Engineer: The target's only tryptophan sits in the site this 78-residue minibinder is modelled against. The target is a pyridoxamine 5'-phosphate oxidase N-terminal domain-containing protein from an Actinomycetota bacterium.

Target: MNLLDFASKEYVILTTYKRDGTPIPTVVWIAQHENYLVVTTSNNAGKVKRIRNNSEVTLCETNRSGTERLTEEFVAQGYEVLDEKEKLSGVSAIRSKYGAVGKAMTQGPMDNRSILKITELTE

Starting binder: QRFYANAGDDSPEYRELSRRLRAVFRELRRRGIGPDLARGISLIEIMFENGDMNLDTLRHVLAYFQRELRRVIAAQAQ

Folding the sequences together gives this model.
Amino acid sequence: MNLLDFASKEYVILTTYKRDGTPIPTVVWIAQHENYLVVTTSNNAGKVKRIRNNSEVTLCETNRSGTERLTEEFVAQGYEVLDEKEKLSGVSAIRSKYGAVGKAMTQGPMDNRSILKITELTE
Amino acid sequence: QRFYANAGDDSPEYRELSRRLRAVFRELRRRGIGPDLARGISLIEIMFENGDMNLDTLRHVLAYFQRELRRVIAAQAQ
């Protein structure tokens, strides 16, 4: 299983970690952009705060209800995208994957949205 | 339920729009929808559970699904 294999999955769990190491799994909107994955979320979401503190994340495919883990956990790194042009490219990738619903959920000012970049673990 | 756990916004407007969106989703599912729209609804519901839905996004999402419901109702009225 490679990082980019998650881009085609219907439901993906992104697990982020609290300062004390507690795993917080959330099902996310995720798409491929270039050679990495992008996740869109609210700018005030807990996962954004957790990634600022700890960039380690894990990915796992799940069913619709988020109750089954369909793949092994894949360890990766997450970063908040701060560049405006890169954020717009990430939104475009989400819209391309999810169609009209993706467009609806990414309407409005970019200041209210966070884009997370998910990459392979660095050496 | 899952929609109510959002620690990021708990205003009366947020609660009311969330309630309206939940009702729209229930009605869309009852009337029958294709797999892409069903997946989109499921992902939006999960955003609420995760605390990922802010008020600005909620306004746009509600407007979109209200239009979808009107379209479905119109198509079924023939």

Analyst: Every structure and outcome here is computed, and none is measured. That tryptophan is target Trp29, and the binder's second helix meets it with Leu43, Ile44 and Met47. The following loop brings binder Asp52 to target Thr41 and Lys47, and the third helix lies along target Val101 and Met105. Each mutant is compared with its parent, the best design so far.

Engineer: What comes of swapping binder Gly40 to Ser and Asn50 to Glu?

Analyst: Predicted affinity rises sharply, and this mutant becomes the parent. Both swaps are in the second helix. Ser40 rests against target Val101, which glycine only grazed, and may also steady the helix. Glu50 keeps asparagine's contact with target Thr26 and its hydrogen bond to the Val27 backbone. Nearby, binder Asp52 trades a salt bridge with target Lys47 for one with Arg113, adding hydrogen bonds to target Ser42 and Arg113. Neither swap can take sole credit.

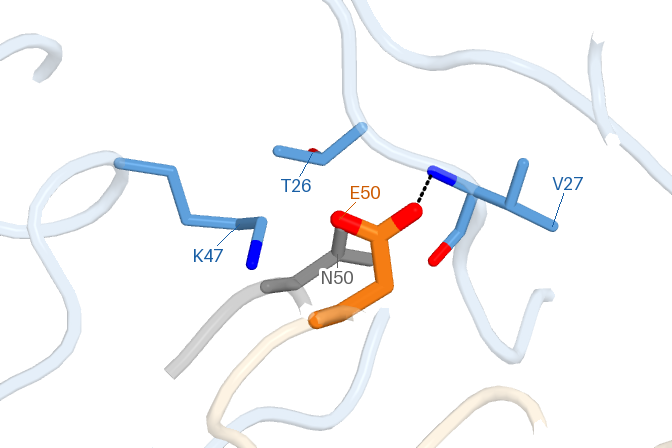
Asn50 to Glu, with the old side chain gray, the new one orange, and target Thr26, Val27 and Lys47 blue. The close-ups each come from a single predicted structure, whose polar contacts are dashed; the discussion ignores those that don't recur across predictions.

Engineer: And Ser42 to Asn with Leu43 to Ile?

Analyst: That mutant scores far below the parent and has no reliable placement. In the parent's second helix, Ser42 touches target Arg64, while Leu43 nestles among target Tyr11, Trp29 and Tyr98. Isoleucine branches closer to the backbone and may fit those rings poorly, though the larger Asn42 could also be responsible.

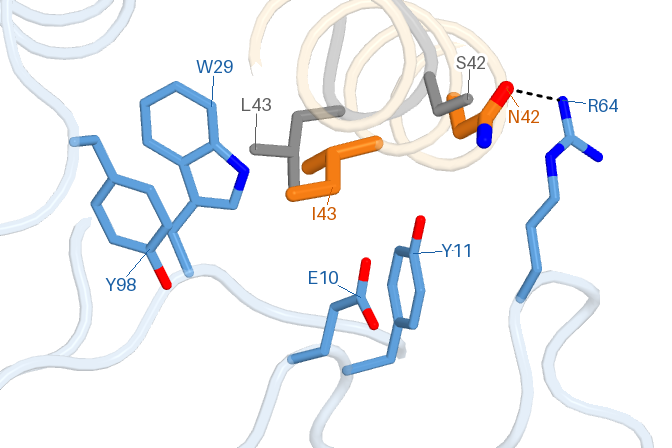
Leu43 to Ile and Ser42 to Asn, near target Tyr11, Trp29, Arg64 and Tyr98.

Engineer: How about Ile44 to Val and His60 to Tyr?

Analyst: Predicted affinity holds about level, so the parent stays. The shorter Val44 hardly reaches target Trp29 and Val101, which isoleucine pressed against. In the third helix, Tyr60 loses histidine's hydrogen bond to target Gln107 but lies against both Gln107 and Gly108. Losses and gains may offset each other.

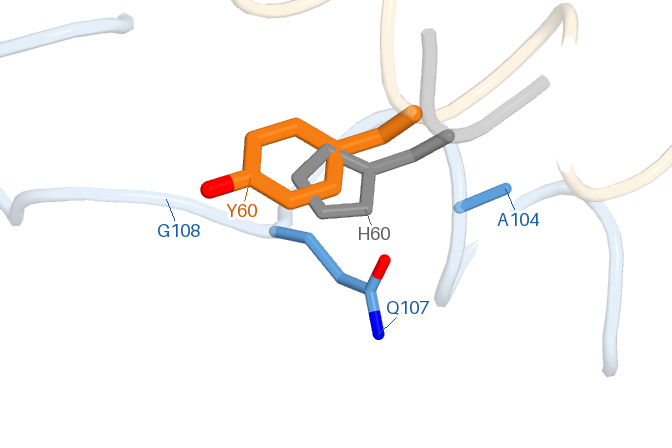
His60 to Tyr, beside target Ala104, Gln107 and Gly108.

Engineer: What do Leu43 to Met and Glu45 to Tyr do?

Analyst: They make the design much less likely to bind, by the model. Met43 keeps target Tyr11 and Trp29 but loses Tyr98. Binder Glu45, on the same helix, had a salt bridge to target Arg64, whereas the uncharged tyrosine finds no lasting partner. Binder Glu50 also loses its hydrogen bond to target Val27. Any of these losses could matter.

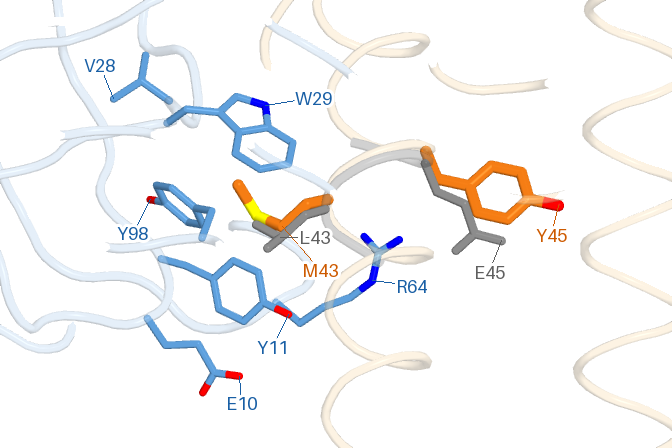
Leu43 to Met and Glu45 to Tyr, with target Tyr11, Trp29, Arg64 and Tyr98.

Engineer: What about returning Glu50 to Asn, along with Thr57 to Ala?

Analyst: The mutant scores about even with the parent and isn't kept. Asn50 makes the same hydrogen bond to target Val27. Ala57, in the third helix, still touches target Met105 but lacks the hydroxyl that bonded to Asn112. Glutamate therefore seems dispensable at 50, which hints that Ser40 mattered in the earlier gain, although Ala57 clouds the comparison.

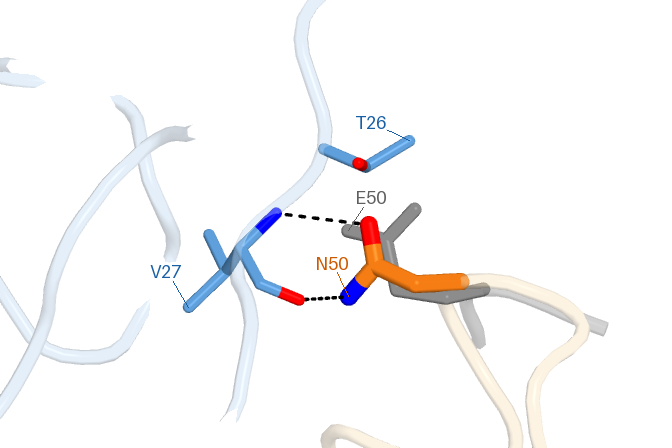
Glu50 to Asn, beside target Thr26 and Val27.

Engineer: And Arg39 to Gly with Ile44 to Met?

Analyst: Predicted affinity falls steeply, and the binder's position becomes uncertain. Glycine cannot make Arg39's salt bridge to target Glu10 and may loosen the second helix. Methionine puts a longer, more flexible chain where isoleucine met target Trp29 and Val101. Either could be the cause.

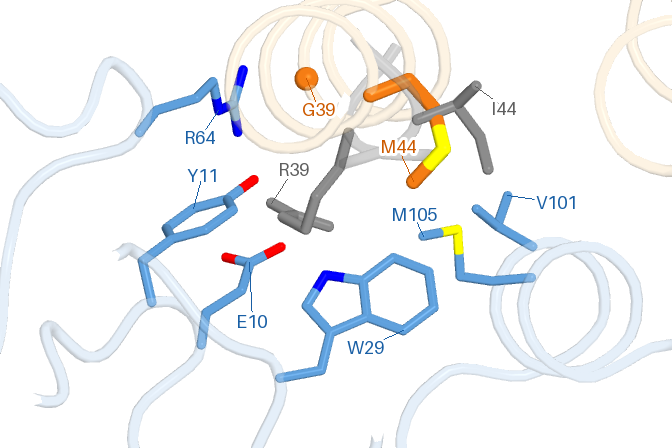
Ile44 to Met and Arg39 to Gly, near target Glu10, Trp29 and Val101.

Engineer: How do Asp52 to His and Phe65 to Glu fare?

Analyst: They score far below the parent, with no dependable complex to inspect. Histidine removes the loop's negative charge facing target Arg113. Glutamate puts a charge in the third helix where Phe65 covered the hydrophobic target Val101. Both look like chemical mismatches.

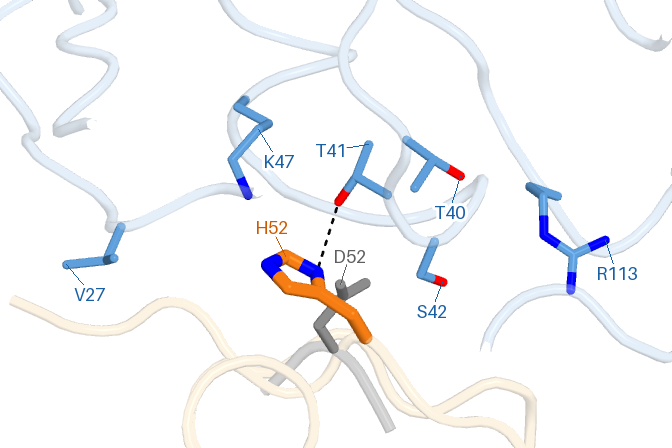
Asp52 to His, among target Thr41, Ser42, Lys47 and Arg113.

Engineer: What if the acids trade places, Glu50 to Asp and Asp52 to Glu?

Analyst: By the model, binding becomes far less likely, and no clear arrangement emerges. Charge is unchanged, so geometry is the likelier issue. The longer Glu52 may overshoot the hydrogen bonds aspartate made to target Thr41 and Ser42. Asp50 may also suit target Val27 poorly, though length alone wouldn't explain that, since asparagine is tolerated.

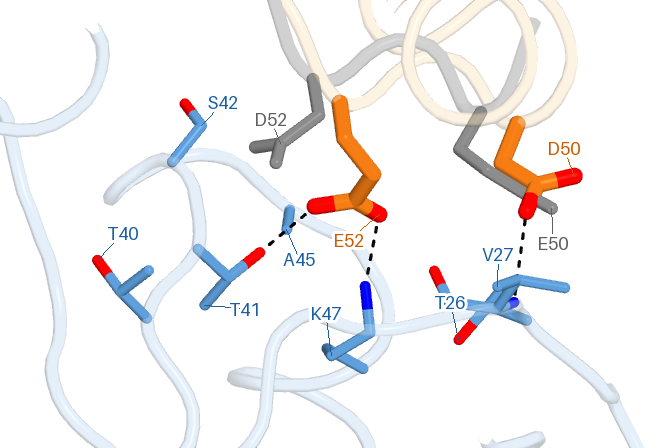
Asp52 to Glu and Glu50 to Asp, with target Thr26, Val27, Thr41 and Ser42.

Engineer: And Glu50 to Gln with Asp52 to Tyr?

Analyst: There is a large fall in predicted affinity. Gln50 preserves the contacts with target Thr26 and Val27. Tyr52, however, gives up target Thr41, Ser42 and Arg113 and leans on Thr26. The binder shifts, and its Asn54 and Thr57 lose their hydrogen bonds to target Asn112. That suggests a bulky neutral ring cannot replace the small acid, though the swap isn't isolated.

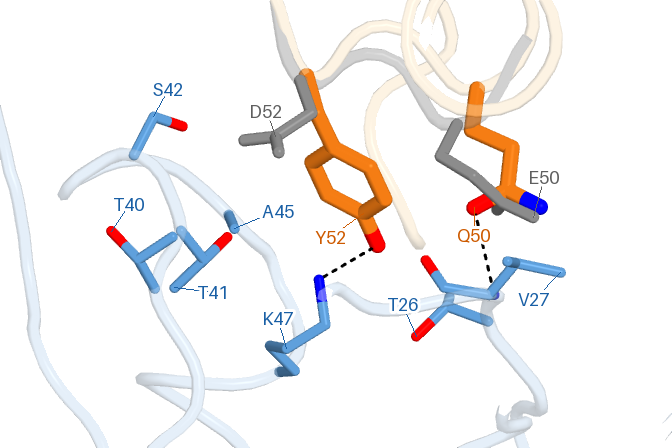
Asp52 to Tyr and Glu50 to Gln, near target Thr26, Val27, Thr41 and Ser42.

Engineer: What follows from Ile44 to Gln and His60 to Trp?

Analyst: This mutant scores far below the parent and cannot be placed with confidence. Glutamine brings a polar amide to where isoleucine met the hydrophobic target Trp29 and Val101, which may be costly. Tryptophan could also crowd target Gln107, histidine's partner, although tyrosine is accommodated there.

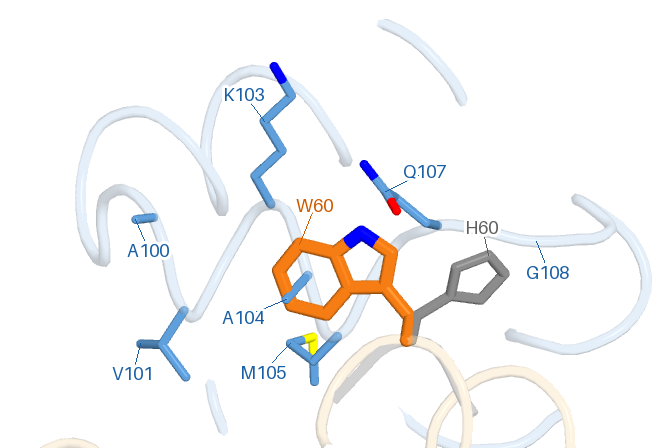
His60 to Trp, laid onto the parent's pose, near target Ala104, Gln107 and Gly108.

Engineer: How about Ser42 to Tyr and Val61 to Trp?

Analyst: Predicted affinity falls heavily, leaving no trustworthy structure. Binder Ser42 lay against target Arg64, and binder Val61, in the third helix, against target Met105. Large rings replacing these small side chains may hold the helices off the surface.

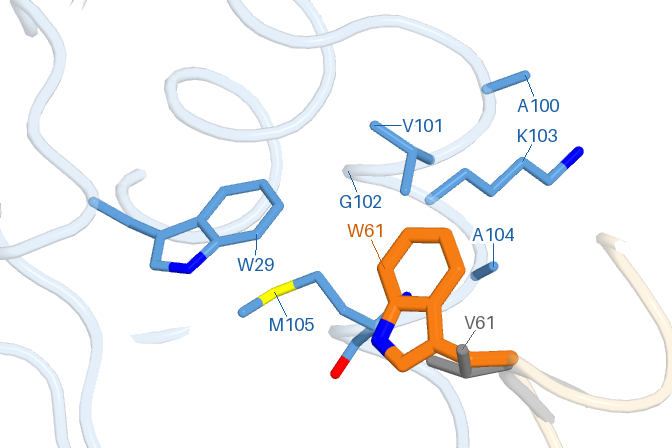
Val61 to Trp, overlaid on the parent's pose, with target Trp29, Val101, Ala104 and Met105.

Engineer: And Ser40 to Val with Glu50 to Ala?

Analyst: The model finds this mutant much less likely to bind and settles on no placement. Alanine has no side-chain group to hydrogen bond with the target Val27 backbone. Valine, replacing the serine beside target Val101, branches near the backbone and may sit awkwardly in the helix. Their effects can't be separated.

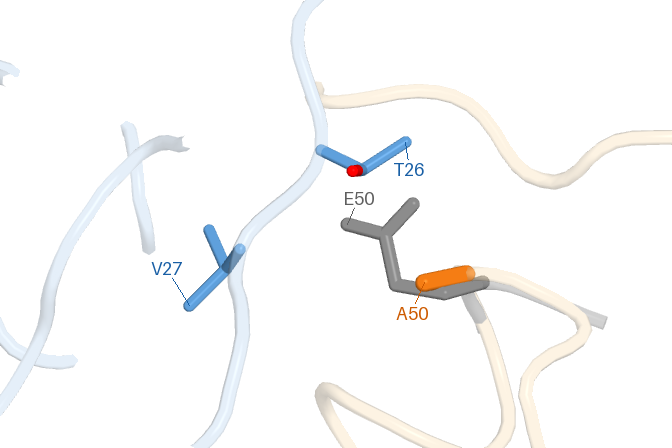
Glu50 to Ala, beside target Thr26 and Val27.

Engineer: What about Arg39 to Gln and Ser40 to Tyr?

Analyst: Predicted affinity is essentially unchanged, and the parent stands. Gln39 replaces the salt bridge to target Glu10 with a hydrogen bond to its backbone. Tyr40 still meets target Val101, reaches Tyr98 and bonds to the Lys97 backbone, while binder Leu43 loses target Tyr98 and binder Ile44 loses target Val101. Position 40 apparently has room, so bulk alone is unlikely to explain the Val40 mutant.

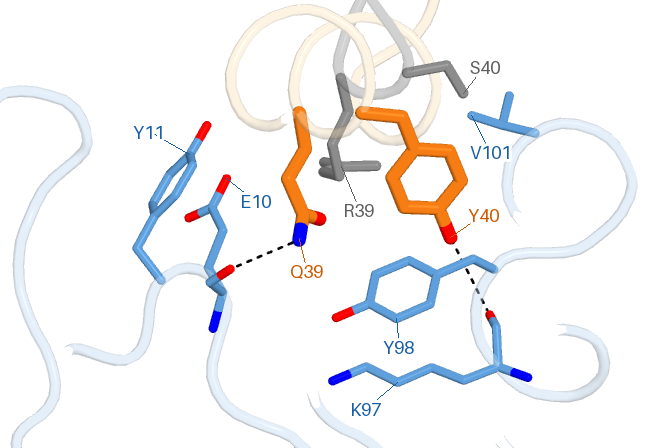
Arg39 to Gln and Ser40 to Tyr, with target Glu10, Tyr11, Lys97, Tyr98 and Val101.

Engineer: What do Ile46 to Thr and Asp56 to Val do?

Analyst: The mutant scores above the parent, and both swaps carry forward. Thr46, in the second helix, touches target Tyr11 and Val27 as isoleucine did. Val56, in the third, touches target Asn112 as aspartate did. The gains lie elsewhere: binder Met47 reaches target Val27 and Val28, and the backbone of binder Leu43 hydrogen bonds to target Trp29. The smaller threonine may let the helix settle closer, or removing the charge at 56 may help.

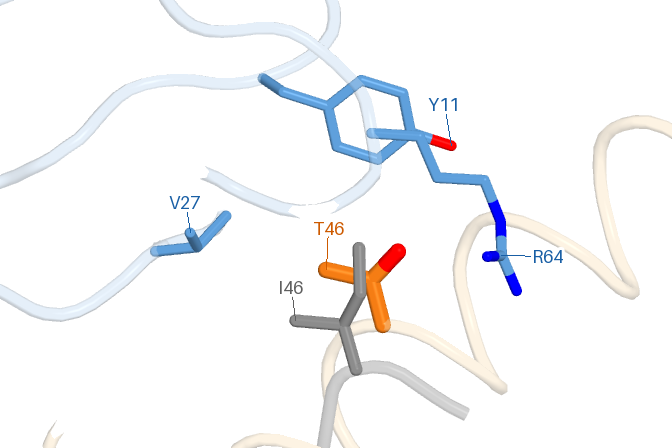
Ile46 to Thr, near target Tyr11, Val27 and Arg64.

Engineer: On that parent, how do Arg2 to His and Ile44 to Leu fare?

Analyst: Predicted affinity falls a long way. Arg2, in the binder's opening loop, only brushed target Ser65 and Gly66, and histidine makes no stable contact. Leu44 keeps target Trp29 and Val101 and adds Met105, while binder Met47 loses target Val27. Leucine's shape may disturb its neighbour, but the contacts don't explain so large a fall.

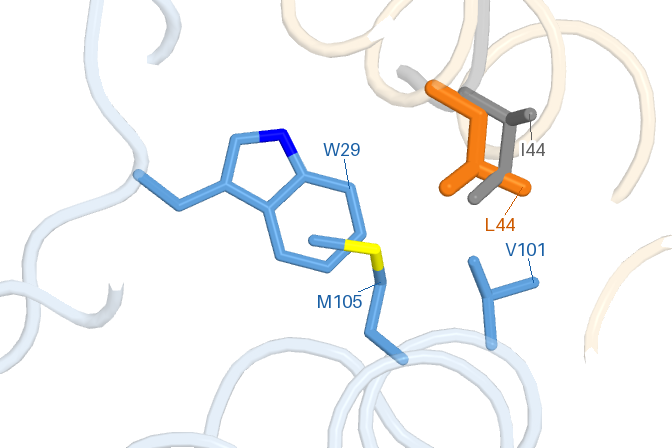
Ile44 to Leu, among target Trp29, Val101 and Met105.

Engineer: And Ser42 to Ala with Asn54 to Asp?

Analyst: It is about as likely to bind as the parent, by the model, and isn't adopted. Ala42 touches target Arg64 just as serine did, so the hydroxyl seems unnecessary. In the loop, Asp54 keeps the hydrogen bond to target Asn112 and adds a salt bridge to Arg113. However, binder Met47 loses target Val27, and the backbone of binder Asp52 loses its bond to target Ser42.

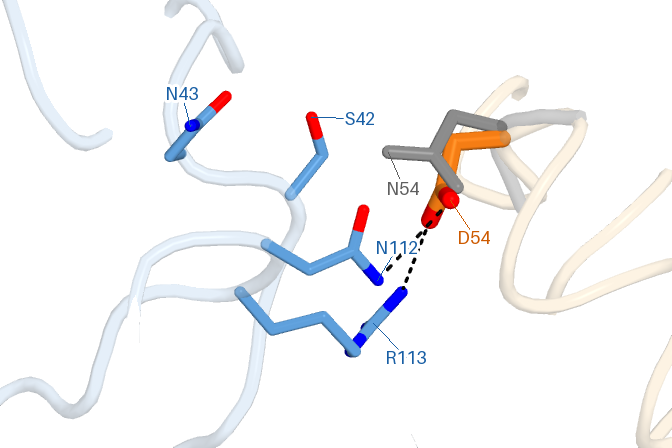
Asn54 to Asp, with target Ser42, Asn43, Asn112 and Arg113.

Engineer: What if Asn54 to Asp comes with Gly8 to Arg?

Analyst: That scores about level too, so the parent remains. Binder position 8, in a loop, has no persistent target contact with either residue. Asp54 again adds the salt bridge to target Arg113, with the same losses nearby. Together these mutants suggest the extra charge pair brings no net benefit.

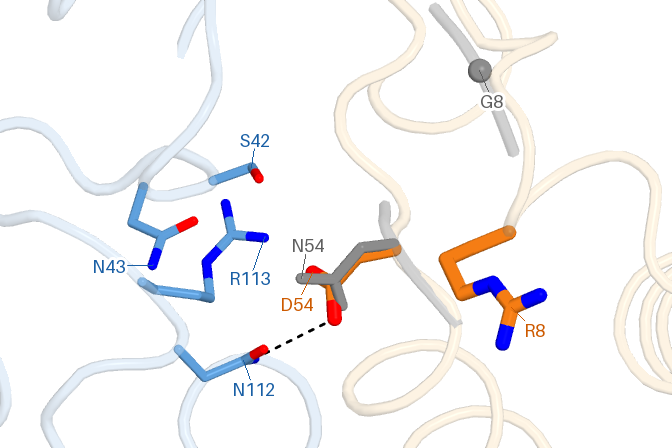
Asn54 to Asp and Gly8 to Arg, with target Ser42, Asn43, Asn112 and Arg113.

Engineer: Which design comes out best overall?

Analyst: The one carrying Gly40 to Ser, Ile46 to Thr, Asn50 to Glu and Asp56 to Val. It scores far above the start, and its interface is predicted with confidence.

Final binder: QRFYANAGDDSPEYRELSRRLRAVFRELRRRGIGPDLARSISLIETMFEEGDMNLVTLRHVLAYFQRELRRVIAAQAQ

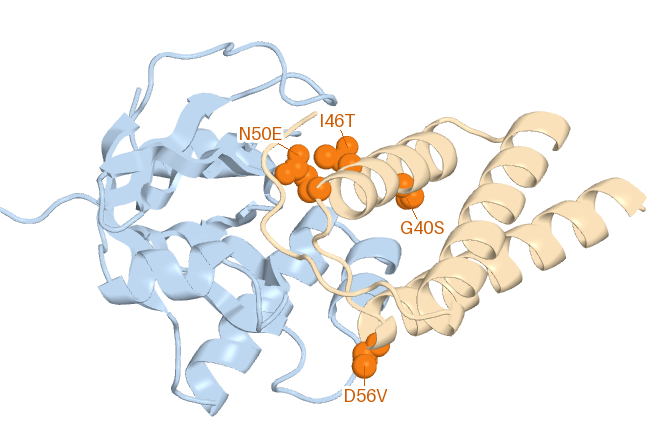
The final complex, with the target pale blue, the binder pale orange and the changed side chains as orange spheres.

Engineer: So what does this target want from a binder?

Analyst: The predictions favor a closely fitted hydrophobic centre, with binder Leu43, Ile44 and Met47 around target Trp29, and binder Val61, Tyr64 and Phe65 along the target helix bearing Val101 and Met105. Beside it they favor a short acid, binder Asp52, facing target Thr41, Ser42 and Arg113, and glutamate or asparagine at binder position 50 to bond with the target Val27 backbone. Binder Arg39 and Glu45 pair with target Glu10 and Arg64, though glutamine can serve at 39. Serine or tyrosine suits binder position 40, a small residue suits 42, and Thr46 with Val56 is favored as a pair.

Because the swaps come in pairs, the warnings are inferences. On the binder, the predictions argue against replacing Asp52 or Leu43, crowding positions 42 and 61, putting a charge at 65, or straying from isoleucine or valine at 44. Shape appears to matter as much as chemistry, and an added contact need not raise predicted affinity.